Researcher: What surface does this 69-residue minibinder cover on its target, a MarR family transcriptional regulator from an unclassified Ammoniphilus?

The target is: MSLNQTFMGIVAYELKKRHITIPQAIVLDTIKDRAKTIGDISKAVDLSYSTVSGIIDRLERQELVERFRDVSDKRVVFVRMTEKCLAFHSTDPFMSPDFFQEIFKGMTKEEEDRIVDSLSILQNYLEEHVKLNV

The starting binder is: SRAETRWMLRMFREPLDESEREGDYDGIAFKGALALFGVFALDPDVTPEERRAILADLRRRREAYERSR

The predicted pose of the binder on its target:
Amino acid sequence: MSLNQTFMGIVAYELKKRHITIPQAIVLDTIKDRAKTIGDISKAVDLSYSTVSGIIDRLERQELVERFRDVSDKRVVFVRMTEKCLAFHSTDPFMSPDFFQEIFKGMTKEEEDRIVDSLSILQNYLEEHVKLNV
Amino acid sequence: SRAETRWMLRMFREPLDESEREGDYDGIAFKGALALFGVFALDPDVTPEERRAILADLRRRREAYERSR
Repeated sequence: MSLNQTFMGIVAYELKKRHITIPQAIVLDTIKDRAKTIGDISKAVDLSYSTVSGIIDRLERQELVERFRDVSDKRVVFVRMTEKCLAFHSTDPFMSPDFFQEIFKGMTKEEEDRIVDSLSILQNYLEEHVKLNV
Repeated sequence: SRAETRWMLRMFREPLDESEREGDYDGIAFKGALALFGVFALDPDVTPEERRAILADLRRRREAYERSR
């Protein structure tokens, strides 16, 4: 199992405590700034309309999103975050320094610095590889 | 997916931006997010263009870290 897969497992575990899957979190992220139609969400997340509609149904049952009709054209249906969703996720731990603090809290300052130094070595190698492929 | 990649990028960049805005380069939040962002550059689903952007972003932040010491 790759380190990325392990990290994504930690993310999925933390989201599960909130009864949210990773696809649900991605859909919520697309409407974070403004309401969108299911068609717009479908394009943004590169999932079929029916798949996104099912995700929205689940989120609506959890009271995390709501559907509403456009004031000027009632045939158009938008999806937005509810007040409940905004209250629960106003301090999203995955976007805050606290999340990384909890993941790494058993690590010494020397270990932290060694990781950053090792990343330096790895980055230099990867940059040389990218440069050769340009 | 492209949406998952964009979401992951936001997930790493937001804590880094917040830590840098506060001038906190020594805390584990900055160092941990920087490290995991570097590992993300190795993901096979990351395109070469995305990888170049990630590596440039990491270099900029690592240089800021070095200046802060």

Modeller: It covers a largely hydrophobic surface with polar edges, formed by helices near both ends of the target chain and a short loop. All structures and outcomes here are computed, and none has been tested experimentally. Each mutant is built on the baseline, the best design so far, and only gains are carried forward.

Researcher: Is S19I, in the binder's first helix, a gain or a loss for binding?

Modeller: A predicted gain, so it enters the baseline. Binder Ser19 only grazes Pro97 in the target's loop, whereas isoleucine rests against it. A larger nonpolar side chain probably suits the proline ring better than a hydroxyl does.

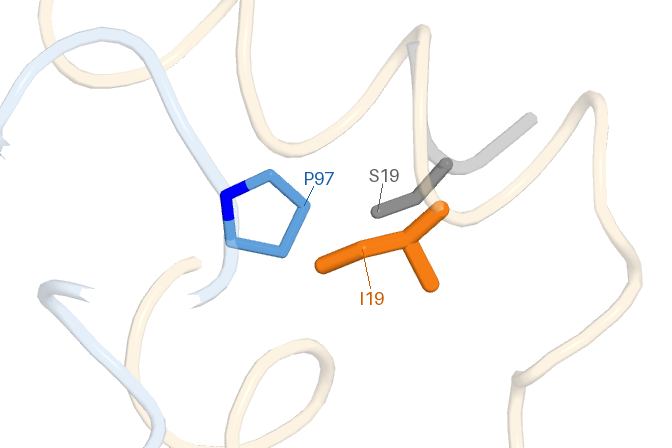
S19I beside target Pro97, with the old side chain gray, the new one orange and target residues blue. Each close-up shows one of several predicted models, with close polar atoms joined by dashes; a bond that most other predictions lack is treated as absent in the text.

Researcher: Does L34V+L36M, in the second helix, weaken or strengthen binding?

Modeller: It greatly weakens predicted binding, and the binder shifts position. Binder Val34 keeps leucine's contact with target Leu119 and adds Ile115, but Met36 loses Leu36's hold on target Phe7, Phe100 and Phe104. Leaving that aromatic cluster is a plausible cause, though the two substitutions aren't tested separately.

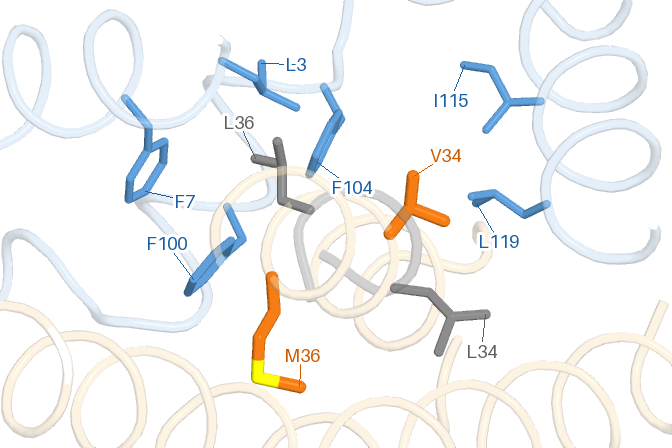
L34V+L36M with target Leu3, Phe7, Phe100, Phe104, Ile115 and Leu119.

Researcher: With A33V, does the binder hold on as well as before?

Modeller: No, it is expected to hold less well. Both alanine and valine meet target Phe100 from the second helix, but binder Phe12 loses that ring, and binder Asp26 loses its salt bridge to target Lys109. Extra bulk here may disturb the surrounding fit.

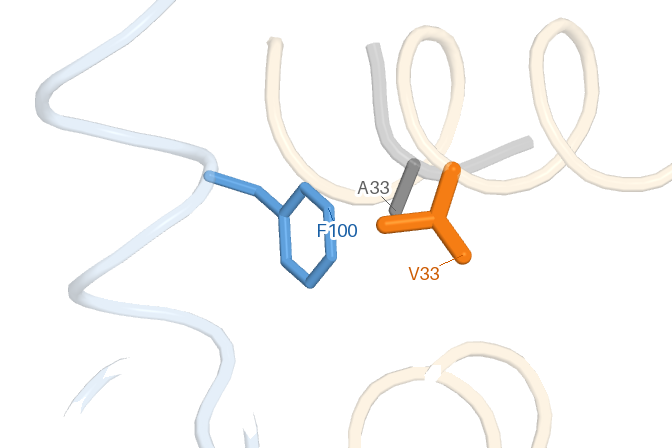
A33V beside target Phe100.

Researcher: How does binding shift, if at all, with R52E in the third helix?

Modeller: Predicted binding hardly moves, so the baseline stands. Binder Arg52 lies against target Val130, while glutamate finds no lasting partner. That peripheral contact seems to contribute little.

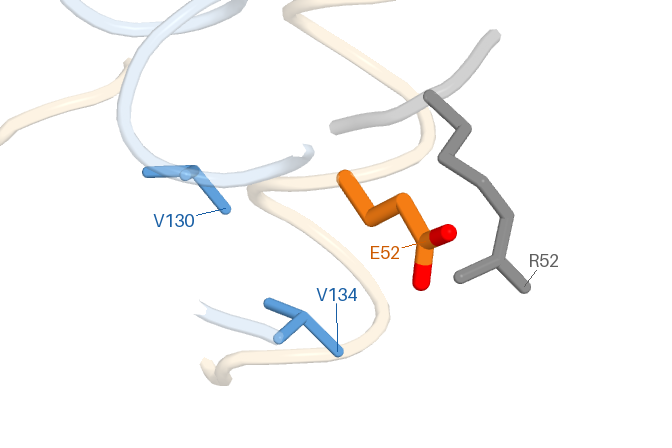
R52E with target Val130 and Val134.

Researcher: Does I28F, in the second helix, improve affinity?

Modeller: No, computed affinity drops. Binder Ile28 fits against target Gln101, Phe104 and Glu112. Phenylalanine gives up Gln101 and reaches target Met107 and Val116, while salt bridges from binder Asp26 and Lys31 to target Lys109 and Glu112 disappear. The ring may be too large to leave those pairs intact.

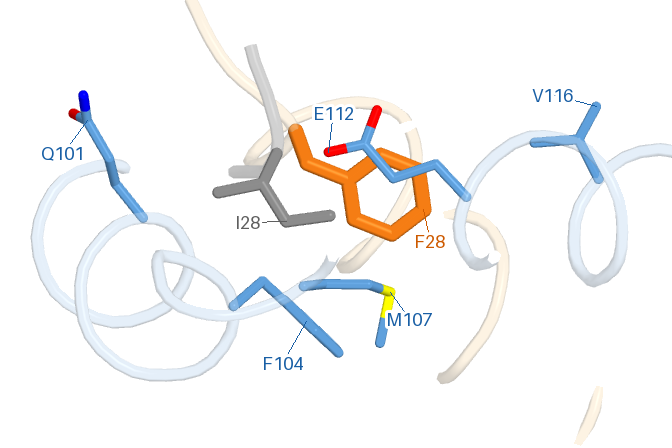
I28F with target Gln101, Phe104, Met107, Glu112 and Val116.

Researcher: Is R51K, in the third helix, a gain or a loss?

Modeller: Seemingly neither in the predictions. Binder Arg51 just brushes target Val130, and lysine keeps the charge without any stable contact. Binder Leu42 and Leu55 also slip off target Leu126, apparently at little cost.

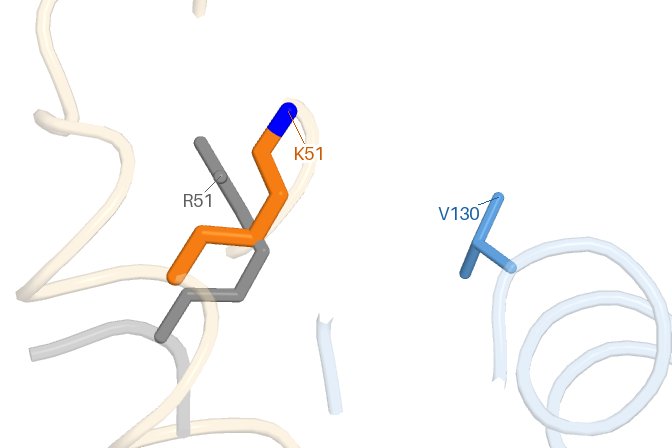
R51K near target Val130.

Researcher: Does R62E weaken or strengthen binding?

Modeller: It weakens modelled binding. From the third helix, binder Arg62 lies along target Ser120 and Gln123 and hydrogen-bonds to both. Glutamate retains only a bond to Ser120, probably because it lacks arginine's reach and multiple hydrogen-bond donors.

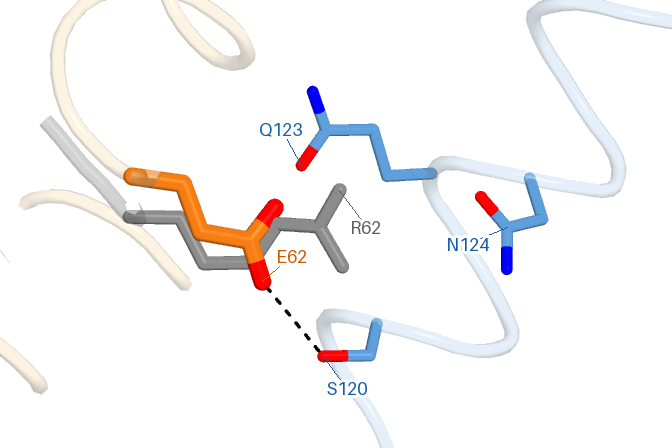
R62E with target Ser120, Gln123 and Asn124.

Researcher: Does the A29S mutant hold the target as well as the baseline?

Modeller: No, its predicted hold is weaker. Binder Ala29, in the second helix, nestles among target Pro97, Phe100 and Gln101. Serine stays on Pro97 and hydrogen-bonds to its backbone, but loses the other two. The new bond may not repay the lost packing and the cost of burying a hydroxyl.

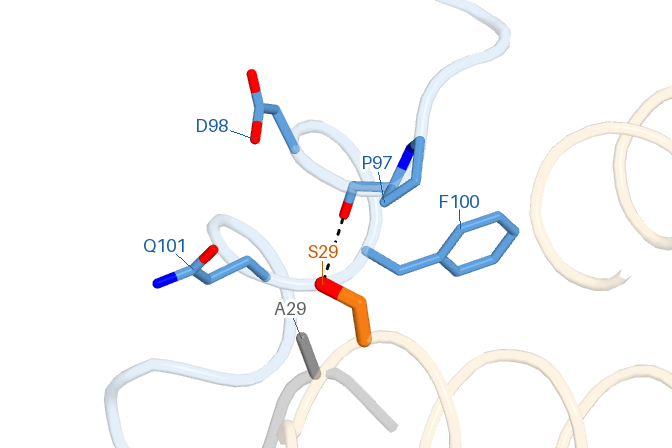
A29S with target Pro97, Asp98, Phe100 and Gln101.

Researcher: How does binding shift, if at all, with M11S+Y65R?

Modeller: It shifts upward in the predictions, and both substitutions join the baseline. In the first helix, binder Met11 touches target Phe7, Val11, Phe94 and Met95, of which serine keeps only Met95. In the third, Arg65 trades tyrosine's contact with target Val116 for a salt bridge to target Asp113. That charge pairing may help, and the smaller serine may let the first helix resettle, but neither can be credited alone.

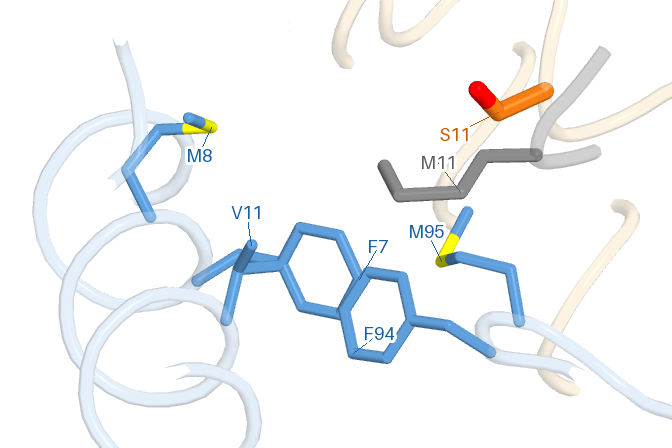
M11S with target Phe7, Met8, Val11, Phe94 and Met95.

Researcher: Does L42M+L55V improve affinity?

Modeller: No, predicted affinity falls. Binder Met42, in the second helix, keeps leucine's contacts with target Leu122 and Leu126. In the third, Val55 still meets target Glu127 but loses Leu55's packing and backbone hydrogen bond with target Gln123. Valine's shorter reach and poorer fit in helices could matter, though methionine may share the blame.

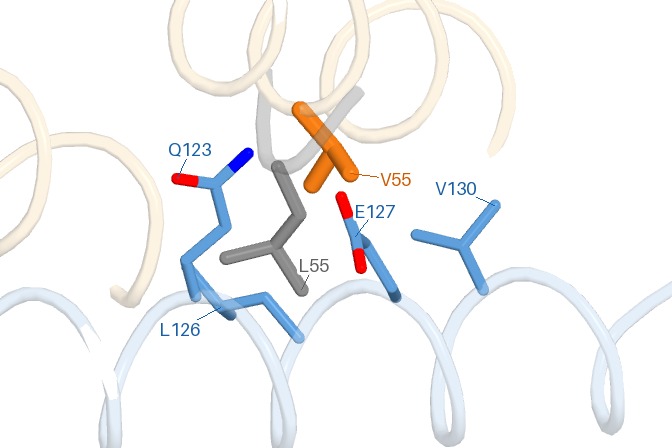
L55V with target Gln123, Leu126, Glu127 and Val130.

Researcher: Is E18Q+R59Q a gain or a loss?

Modeller: A predicted loss. Binder position 18, in the first helix, touches target Pro97 either way. In the third, Arg59 hydrogen-bonds to target Asn124 and pairs with Glu127, whereas neutral glutamine merely skims target Gln123 and Glu127. The missing bonds are the likelier cause, although this mutant doesn't isolate them.

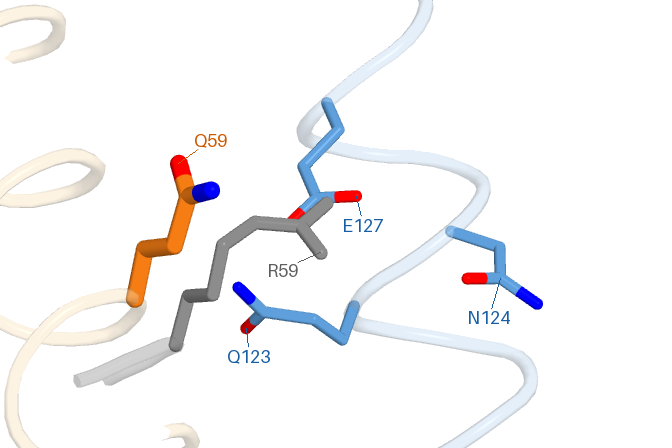
R59Q with target Gln123, Asn124 and Glu127.

Researcher: Does A35V, in the second helix, weaken or strengthen binding?

Modeller: It strengthens computed binding and is kept. Binder Ala35 scarcely reaches target Ile115 and Leu119, while valine sits against both and against Val116. Its two extra methyl groups appear to fill spare room in a hydrophobic patch.

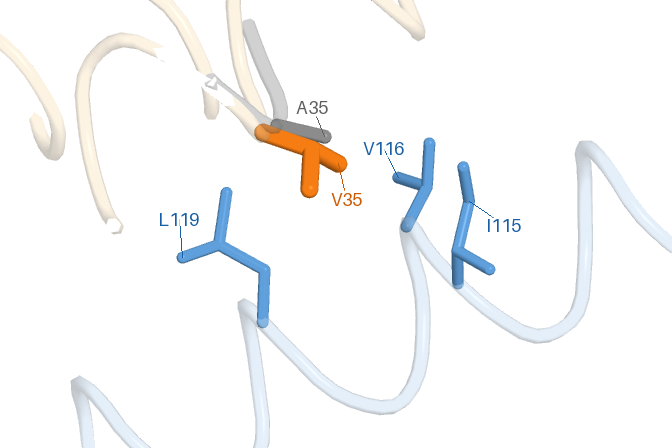
A35V with target Ile115, Val116 and Leu119.

Researcher: With I54A, does the binder still hold on as well?

Modeller: Yes, and it is predicted to hold even better, making this the new baseline. Neither isoleucine nor alanine at this third-helix position has a consistent contact with the target, so the contacts don't explain the gain.

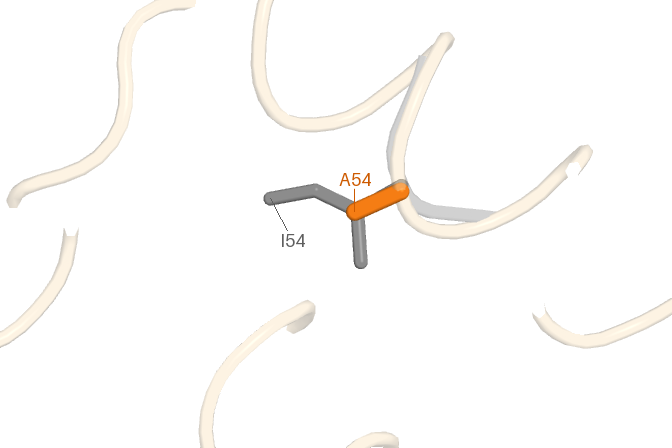
I54A, with no target residue near enough to be drawn.

Researcher: How does binding shift, if at all, with R59W?

Modeller: Predicted binding shifts sharply downward. Tryptophan leans on target Gln123 and Asn124 but gives up arginine's hydrogen bond to Asn124 and salt bridge to Glu127. Glutamine loses the same bonds, which suggests that this site needs charge and hydrogen bonding more than contact area.

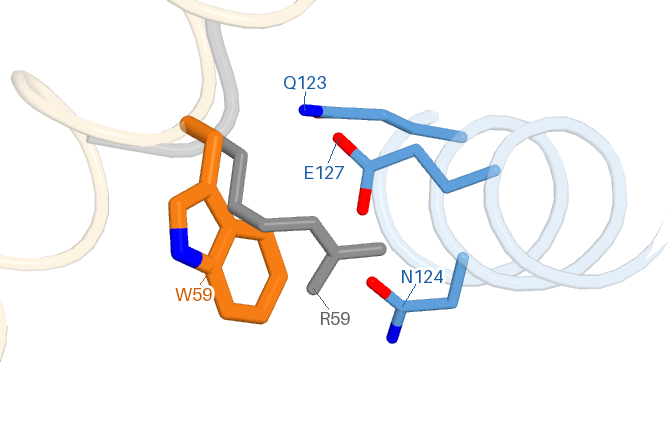
R59W with target Gln123, Asn124 and Glu127.

Researcher: Does P48S improve affinity?

Modeller: No, modelled affinity is about steady, so proline stays. Binder position 48 lies early in the third helix, where neither side chain engages the target consistently.

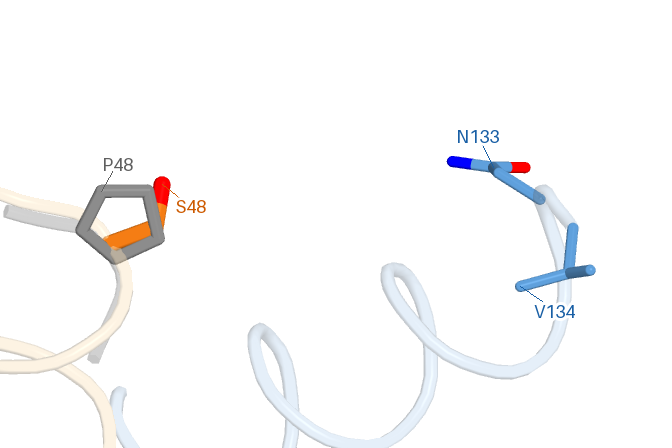
P48S with target Asn133 and Val134.

Researcher: Is A33M a gain or a loss?

Modeller: A computed loss. Methionine touches target Phe100 as alanine does, but binder Pro15 comes away from target Ser96 and Phe100, and binder Glu18 from target Pro97. As with valine, a larger side chain here seems to unsettle the binder's neighbouring first helix.

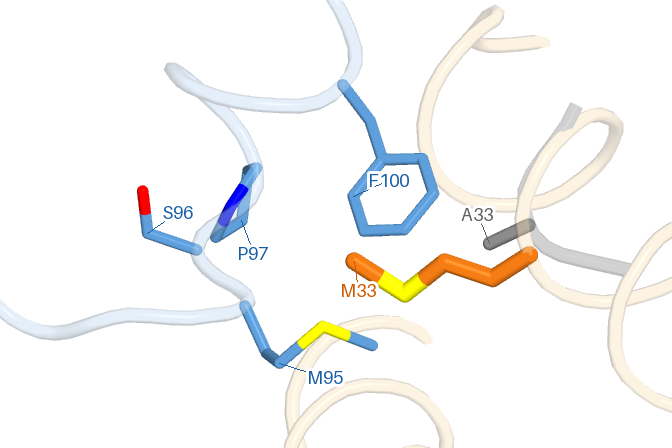
A33M with target Met95, Ser96, Pro97 and Phe100.

Researcher: Does K31I, in the second helix, weaken or strengthen binding?

Modeller: It weakens predicted binding. Isoleucine preserves packing against target Glu112 and Val116 but cannot make lysine's salt bridges to Glu112 and Asp113. Those attractions presumably outweigh any repulsion between binder Lys31 and nearby target Lys109.

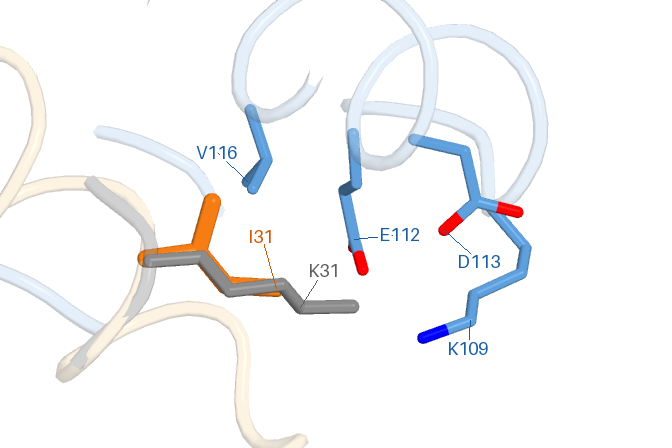
K31I with target Lys109, Glu112, Asp113 and Val116.

Researcher: Which design is best overall?

Modeller: The one carrying M11S+S19I+A35V+I54A+Y65R. It is predicted to bind far better than the starting design, and its interface is modelled with confidence.

Its sequence is: SRAETRWMLRSFREPLDEIEREGDYDGIAFKGALVLFGVFALDPDVTPEERRAALADLRRRREARERSR

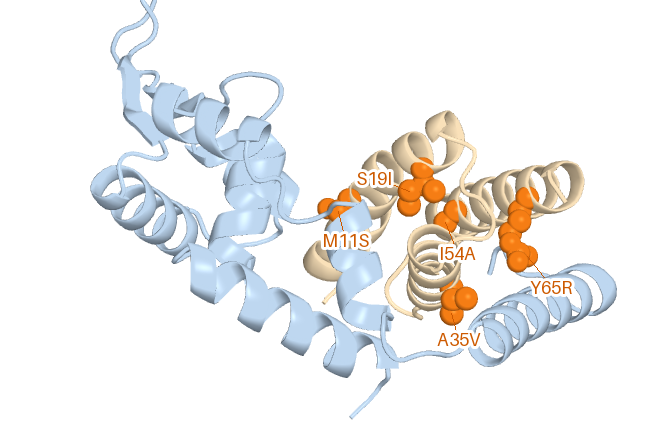
The final complex, with the target pale blue, the binder pale orange and the side chains changed from the start as orange spheres.

Researcher: What does this target want from a binder?

Modeller: The predictions favor a closely fitted hydrophobic core. Binder Phe12, Leu36 and Phe40 together cover target Phe7, Phe100 and Phe104, with binder Ile28 alongside, while binder Trp7 spans the target's early helices. Branched nonpolar side chains help where small ones fall short: binder Ile19 on target Pro97, and binder Val35 on target Ile115 and Val116.

Around that core, they favor long, positive side chains facing acidic and polar groups. Binder Lys31 pairs with target Glu112 and Asp113, binder Arg59 with target Glu127, and binder Arg62 bonds to target Ser120, Gln123 and Asn124. Binder Ser11 and Arg65 are supported only as a pair, and Ala54 helps for no evident reason, while positions 48, 51 and 52 tolerate the substitutions tried.

On the binder, the predictions argue against enlarging Ala33, making Ala29 polar, putting phenylalanine at 28, or removing the positive charge at 31, 59 or 62. Leu36 is probably best left in place too, though that evidence comes from a double mutant.